The binder covered a helical surface on a phasin domain-containing protein from Ectothiorhodospiraceae, where leucines and other hydrophobic residues lay among histidines, arginines and glutamates.

Target sequence: MNTSALNPYAMPLQRLLVSPLKALTGLTLVYLERLMLEQLDSAQRQHTQVIELARQGLPVTTGDEPQALLHAQEQALRRWQDEVLGAAKVQARLHALYLEHVQILNRHTSEGLSQALRHEPARQAA

Starting binder, a nanobody: QVQLQESGGGLVQAGGSLRLSCAASGSTSDFDFMGWYRQAPGKEREFVAAIIFGEYTGYADSVKGRFTISRDNAKNTVYLQMNSLKPEDTAVYYCAVDPDLREFELYWGQGTQVTVSS

Structure prediction before any mutation:
């Protein structure tokens, strides 16, 4: 019945869970904000490229060589494809960094819980 | 702009110890991520240890119990104490920091060589 368990050591498990949960929540909100901003930025760039492609399809005359028009359209399509790939790479990097931070929090919490359980006074619970 | 100054690498016998230091400057005092990665010849860069939000520490499984990460918040300096070194710990060790979580970008040091001989 005694009672060192009611001293400051009685809180370690609660702090081990509450503090990392707050950190995880803040980390996740920052990640979602960055992901949203990156997706909007990429969508704006893609929209601009689509408008450029459409304008290339509206020449006033057809006196331009057909191969030059086709080549310009092929180059515009390649620029759009490069934008999509680039955006995917940035999003993958953001996601990888997020997971790395989450993994650090998980490793810290697991190690802290293991240490707390080994160092608590023996309990008669079975 | 963030600047990193690494020190403490070198040659050591197996079973020996080294302490790496990385001092970060050029940003706020609240570096949200400070950590260490390593890259052995012919291998990809791998995580070693980090401290995030000045408080939460994590280690790769291969170094748990042998390496200890710590931080001096007043100096924005992260330390890696490496004990019981093994030849497989031989690599270039890189300091990595993120001065502001909202950037989600790691700034890298130039690397310091650690060589563990048998």

Numbering runs sequentially along each chain, not by an antibody scheme. All structures and binding changes here were predicted by computation, not observed. Each design was compared with the baseline, the best binder up to that point.

## Design 1: Positions 56, 57 and 103

The binder's swaps were tyrosine 56 to serine and threonine 57 to valine in the CDR2 loop, plus glutamate 103 to lysine in CDR3. Tyr56 had hydrogen-bonded to target Ser19 and rested against Pro20, Ala23, Leu105 and His108. Thr57 had bonded to target His108, and Glu103's backbone to Arg34.

Engineered into the baseline, the trio loosened predicted binding. No reliable pose emerged, though losing the tyrosine's broad ring may have contributed.

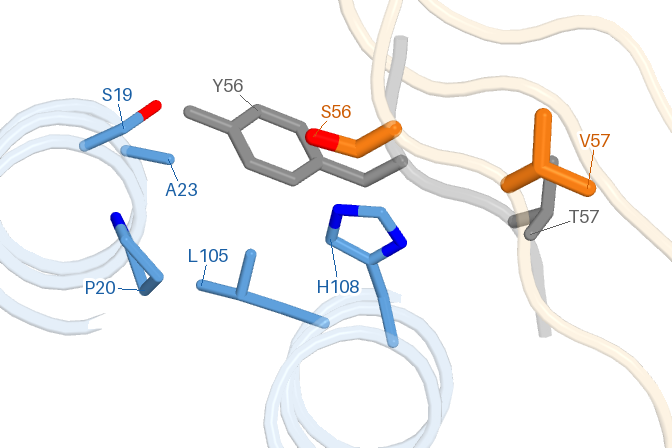
Tyrosine 56 to serine and threonine 57 to valine, old side chains gray and new orange, with target Ser19, Pro20 and His108 in blue. Dashes in these pictures mark polar contacts in a single prediction; the text goes by what most predictions agree on, which may be fewer bonds.

## Design 2: Three aromatic residues

This design swapped phenylalanine 33 to serine, tyrosine 56 to aspartate and tyrosine 59 to threonine. Phe33, in CDR1, had touched target His101 and Ile104, Tyr56 had bridged Ser19 and His108, and Tyr59 had grazed Arg107 and Glu111.

Once these swaps were made, the binder was predicted to hold more loosely. Its placement was uncertain, but lost aromatic packing was a plausible cause.

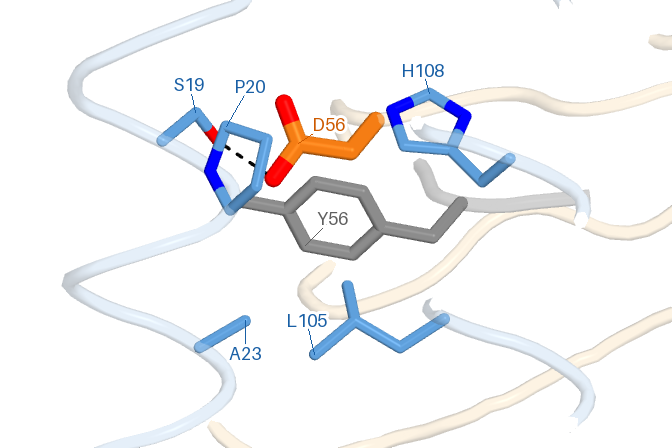
Tyrosine 56 to aspartate, near target Ser19, Leu105 and His108.

## Design 3: An isomer in CDR2

Swapping isoleucine 52 to leucine reshaped a side chain lying against target His101, Ile104 and Leu105.

Leucine seemed favorable to modelled binding, and it entered the baseline. It kept those neighbors, while binder Glu103 lost its backbone bond to target Arg34. The contacts did not explain the gain; perhaps leucine's branching fitted better.

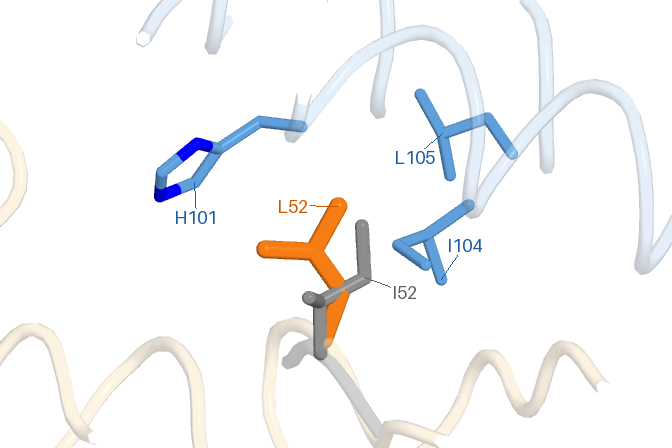
Isoleucine 52 to leucine, with target His101, Ile104 and Leu105.

## Design 4: A charge in CDR3

Next came leucine 106 to arginine. The leucine had leaned on target Leu97.

With arginine in place, the binder plausibly bound better, by prediction, and the swap was kept. Arg106 still touched Leu97 and added a salt bridge to target Glu100. Its hydrocarbon stem probably stood in for leucine while its charged tip reached the acid.

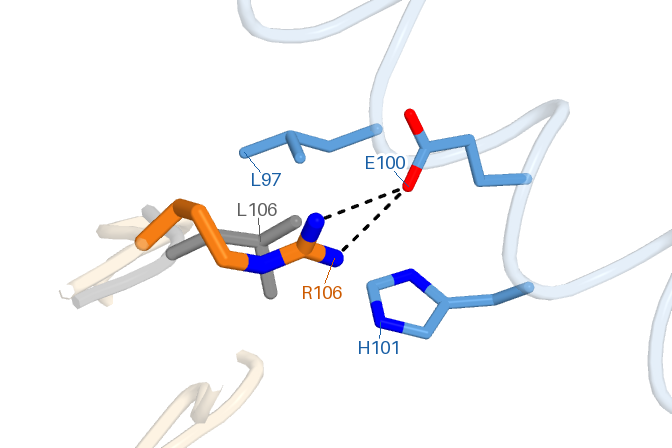
Leucine 106 to arginine, beside target Leu97 and Glu100.

## Design 5: A hydroxyl at 52

The swap of leucine 52 to serine replaced the side chain covering target His101, Ile104 and Leu105.

With it applied, computed binding was sharply reduced, and no dependable structure resulted. Serine was presumably too short and polar for this largely greasy patch.

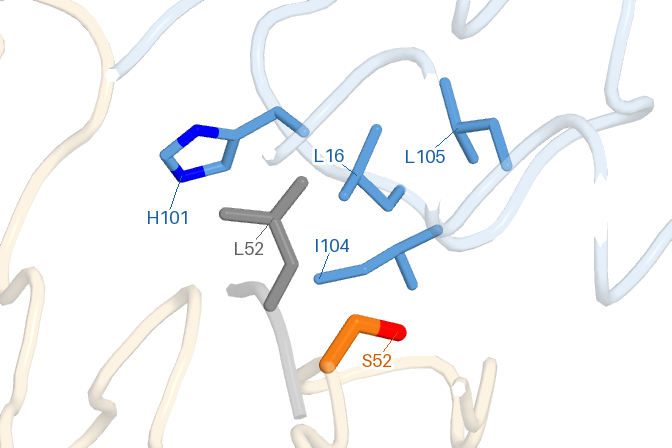
Leucine 52 to serine, with target His101, Ile104 and Leu105.

## Design 6: Three charged residues

This design combined glutamate 55 to aspartate, aspartate 98 to serine and arginine 106 to phenylalanine. Glu55 had brushed target Ser19 and His108, Asp98 had hydrogen-bonded to His101, and Arg106 had engaged Leu97 and Glu100.

Introducing them greatly lowered predicted binding and left the pose unresolved. Removing the partners of target Glu100 and His101 may have mattered, but neither loss was isolated.

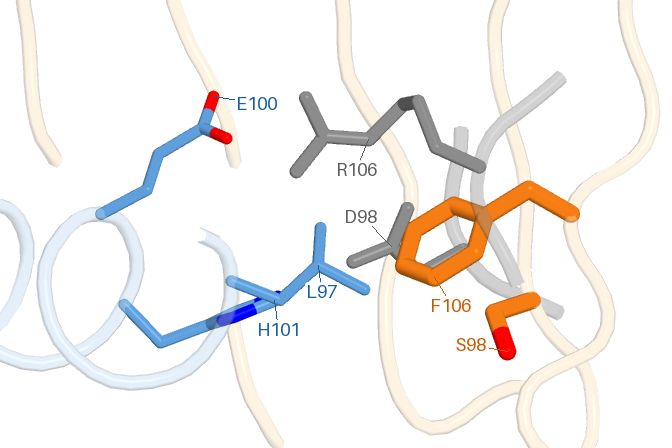
Arginine 106 to phenylalanine and aspartate 98 to serine, near target Leu97, Glu100 and His101.

## Design 7: Lysine at 102

In CDR3, arginine 102 to lysine altered a residue touching target Val30.

Built into the baseline, the swap preserved modelled binding and was not kept. Lysine also reached Val30, suggesting that either long stem could serve.

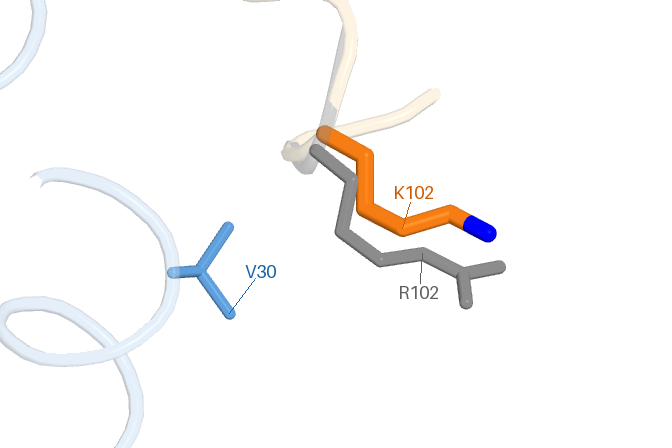
Arginine 102 to lysine, beside target Val30.

## Design 8: Methionine in CDR3

The binder's next swap was leucine 101 to methionine. Initially against target Leu27 and Val30, this leucine by now contacted target His101.

Once changed, the binder was expected to bind much as before, so leucine stayed. Methionine reached both Leu27 and His101, but the added contact brought no evident benefit.

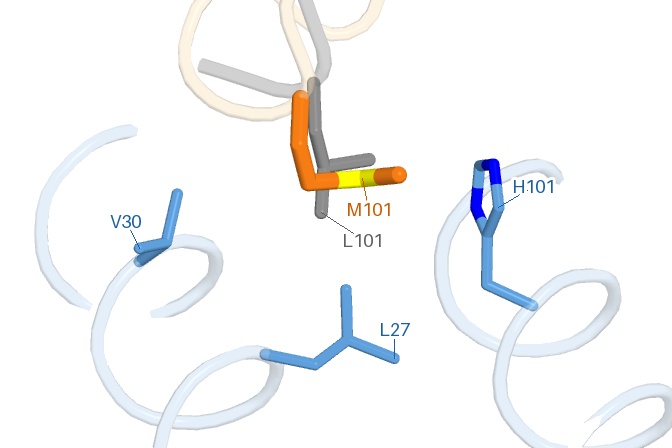
Leucine 101 to methionine, with target Leu27, Val30 and His101.

## Design 9: A hydroxyl at 50

Swapping alanine 50 to serine modified a CDR2 methyl group nestled against target Ile104.

In the model, this seemed highly unfavorable to binding. Serine only skimmed Ile104, possibly because a hydroxyl is costly to bury against hydrocarbon.

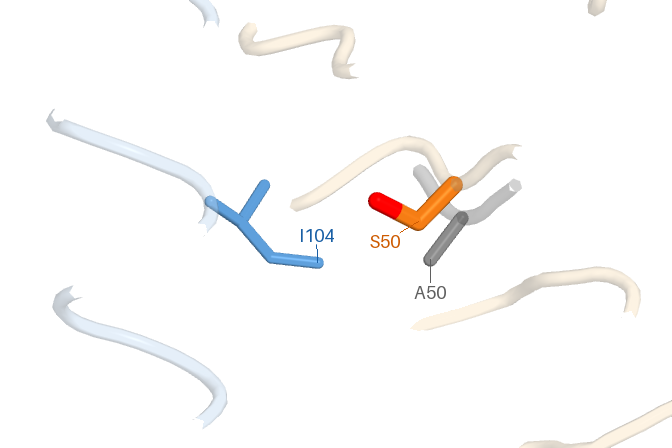
Alanine 50 to serine, beside target Ile104.

## Design 10: Positions 54, 98 and 101

The swaps were glycine 54 to aspartate, aspartate 98 to glutamate and leucine 101 to isoleucine. Gly54 had lacked a lasting target contact, while Asp98 had hydrogen-bonded to target His101 and Leu101 had pressed against it.

With all three in place, predicted binding improved, and they joined the baseline. Asp54 found no steady partner, Glu98 kept the hydrogen bond, and Ile101 touched target Leu27 as well as His101. Binder Phe104 lost contact with target Tyr98. Glutamate's reach or isoleucine's shape might have helped, though methionine had reached Leu27 without a gain.

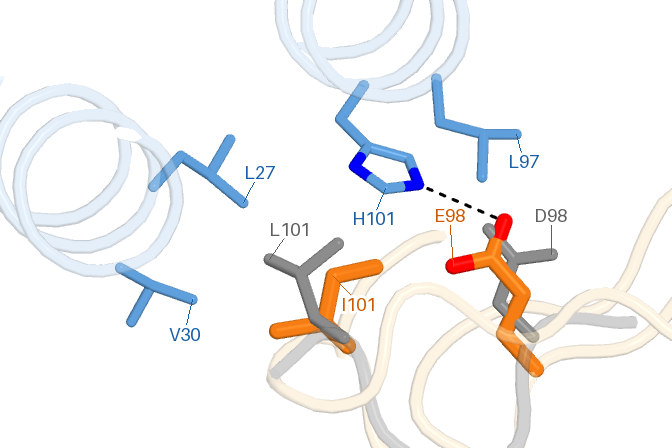
Leucine 101 to isoleucine and aspartate 98 to glutamate, near target Leu27 and His101.

## Design 11: Leucine at 53

Phenylalanine 53 to leucine replaced a CDR2 ring resting on target Leu27.

With this swap applied, computed binding was maintained, and the baseline stood. Leu53 made no consistent contact, while binder Phe104 regained target Tyr98. The ring was apparently dispensable, or its loss was offset.

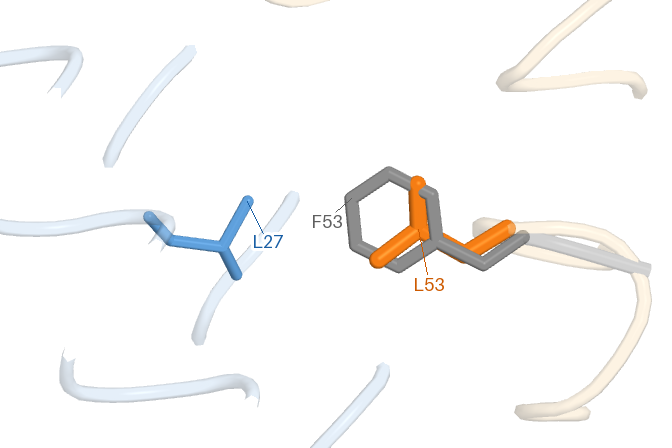
Phenylalanine 53 to leucine, with target Leu27.

## Design 12: A swap in each loop

This design combined phenylalanine 33 to isoleucine, glycine 58 to serine and isoleucine 101 to threonine. Phe33 had contacted target His101, Gly58 had grazed Ile104 and Arg107, and Ile101 had met Leu27 and His101.

Introducing the set lowered predicted binding steeply. Thinner packing around target His101 was a possible cause, but there was no trustworthy pose to check.

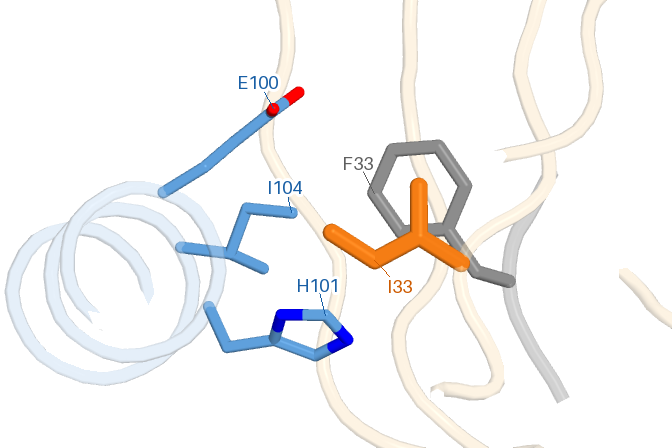
Phenylalanine 33 to isoleucine, near target Glu100, His101 and Ile104.

## Design 13: A ring at 52

Leucine 52 to tryptophan enlarged the residue facing target His101, Ile104 and Leu105.

Engineered into the baseline, it loosened modelled binding severely. Tryptophan touched target Leu27 and hydrogen-bonded to His101, but left Ile104 and Leu105. Binder Phe53 lost Leu27 and Glu103 lost its since-restored bond to Arg34, although Phe33 gained Ile104 and Phe104 gained Tyr98. The bulky ring probably could not fit where leucine had.

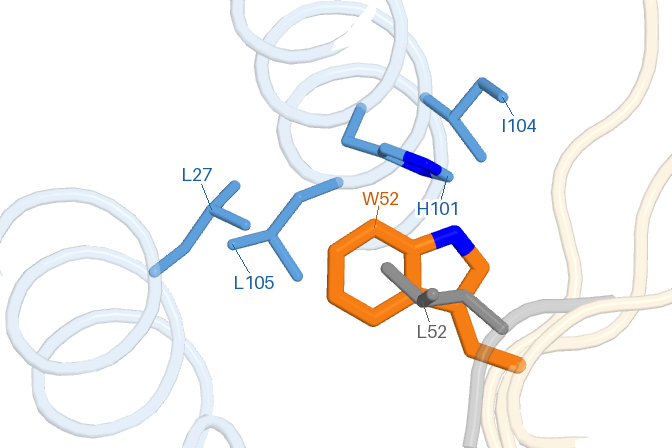
Leucine 52 to tryptophan, with target Leu27, His101, Ile104 and Leu105.

## Design 14: Three hydrophobic residues

The swaps were alanine 50 to valine, phenylalanine 53 to glutamate and phenylalanine 104 to valine. Ala50 had touched target Ile104, and Phe53 had touched Leu27. Phe104 had sat among target Val30, Tyr31, Arg34, Leu94 and Leu97, its backbone bonded to Arg93.

Once altered, the binder was predicted to hold far more loosely, with no clear placement. Lost ring packing, crowding at 50 or a charge beside Leu27 could each have contributed.

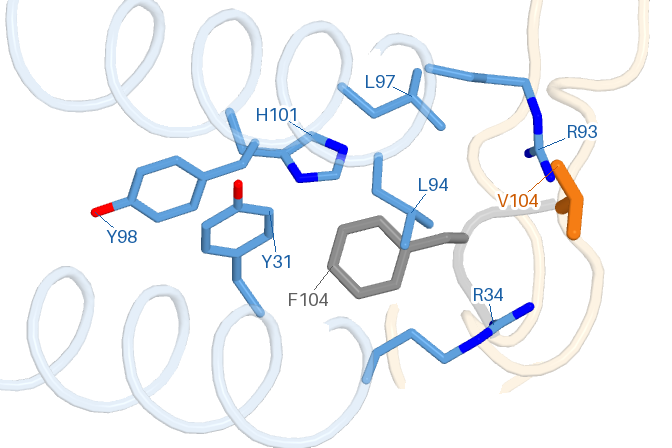
Phenylalanine 104 to valine, laid onto the earlier design's pose, near target Tyr31, Leu94 and Leu97.

## Design 15: Revisiting 102

Arginine 102 to lysine was tried in the updated baseline, where arginine still touched target Val30.

The swap seemed inconsequential for predicted binding, so arginine remained. Lysine kept the contact, again suggesting that the stem sufficed.

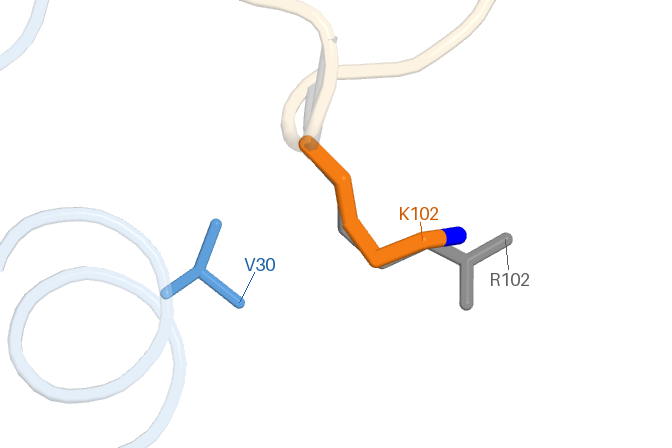
Arginine 102 to lysine, next to target Val30.

## What the predictions favored

Design 10 was the best overall: QVQLQESGGGLVQAGGSLRLSCAASGSTSDFDFMGWYRQAPGKEREFVAAILFDEYTGYADSVKGRFTISRDNAKNTVYLQMNSLKPEDTAVYYCAVEPDIREFERYWGQGTQVTVSS

It carried isoleucine 52 to leucine, glycine 54 to aspartate, aspartate 98 to glutamate, leucine 101 to isoleucine and leucine 106 to arginine. Its predicted binding was far better than the starting binder's, with moderate confidence in the interface.

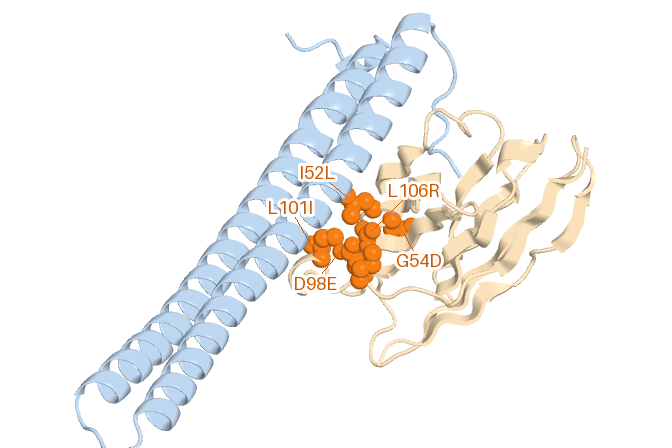
The final complex, target pale blue and binder pale orange, with changed side chains as orange spheres.

The clearest predictions favored a binder with leucine at 52 against target His101, Ile104 and Leu105, a small nonpolar alanine at 50 against Ile104, and arginine at 106 spanning Leu97 and Glu100. Combined swaps suggested, less firmly, keeping aromatic rings at binder positions 33, 56 and 104, an acid at 98 and a hydrophobic residue at 101. Positions 53 and 102 tolerated conservative swaps. The changes to avoid were serine at 50, and either a small polar residue or a bulky ring at 52.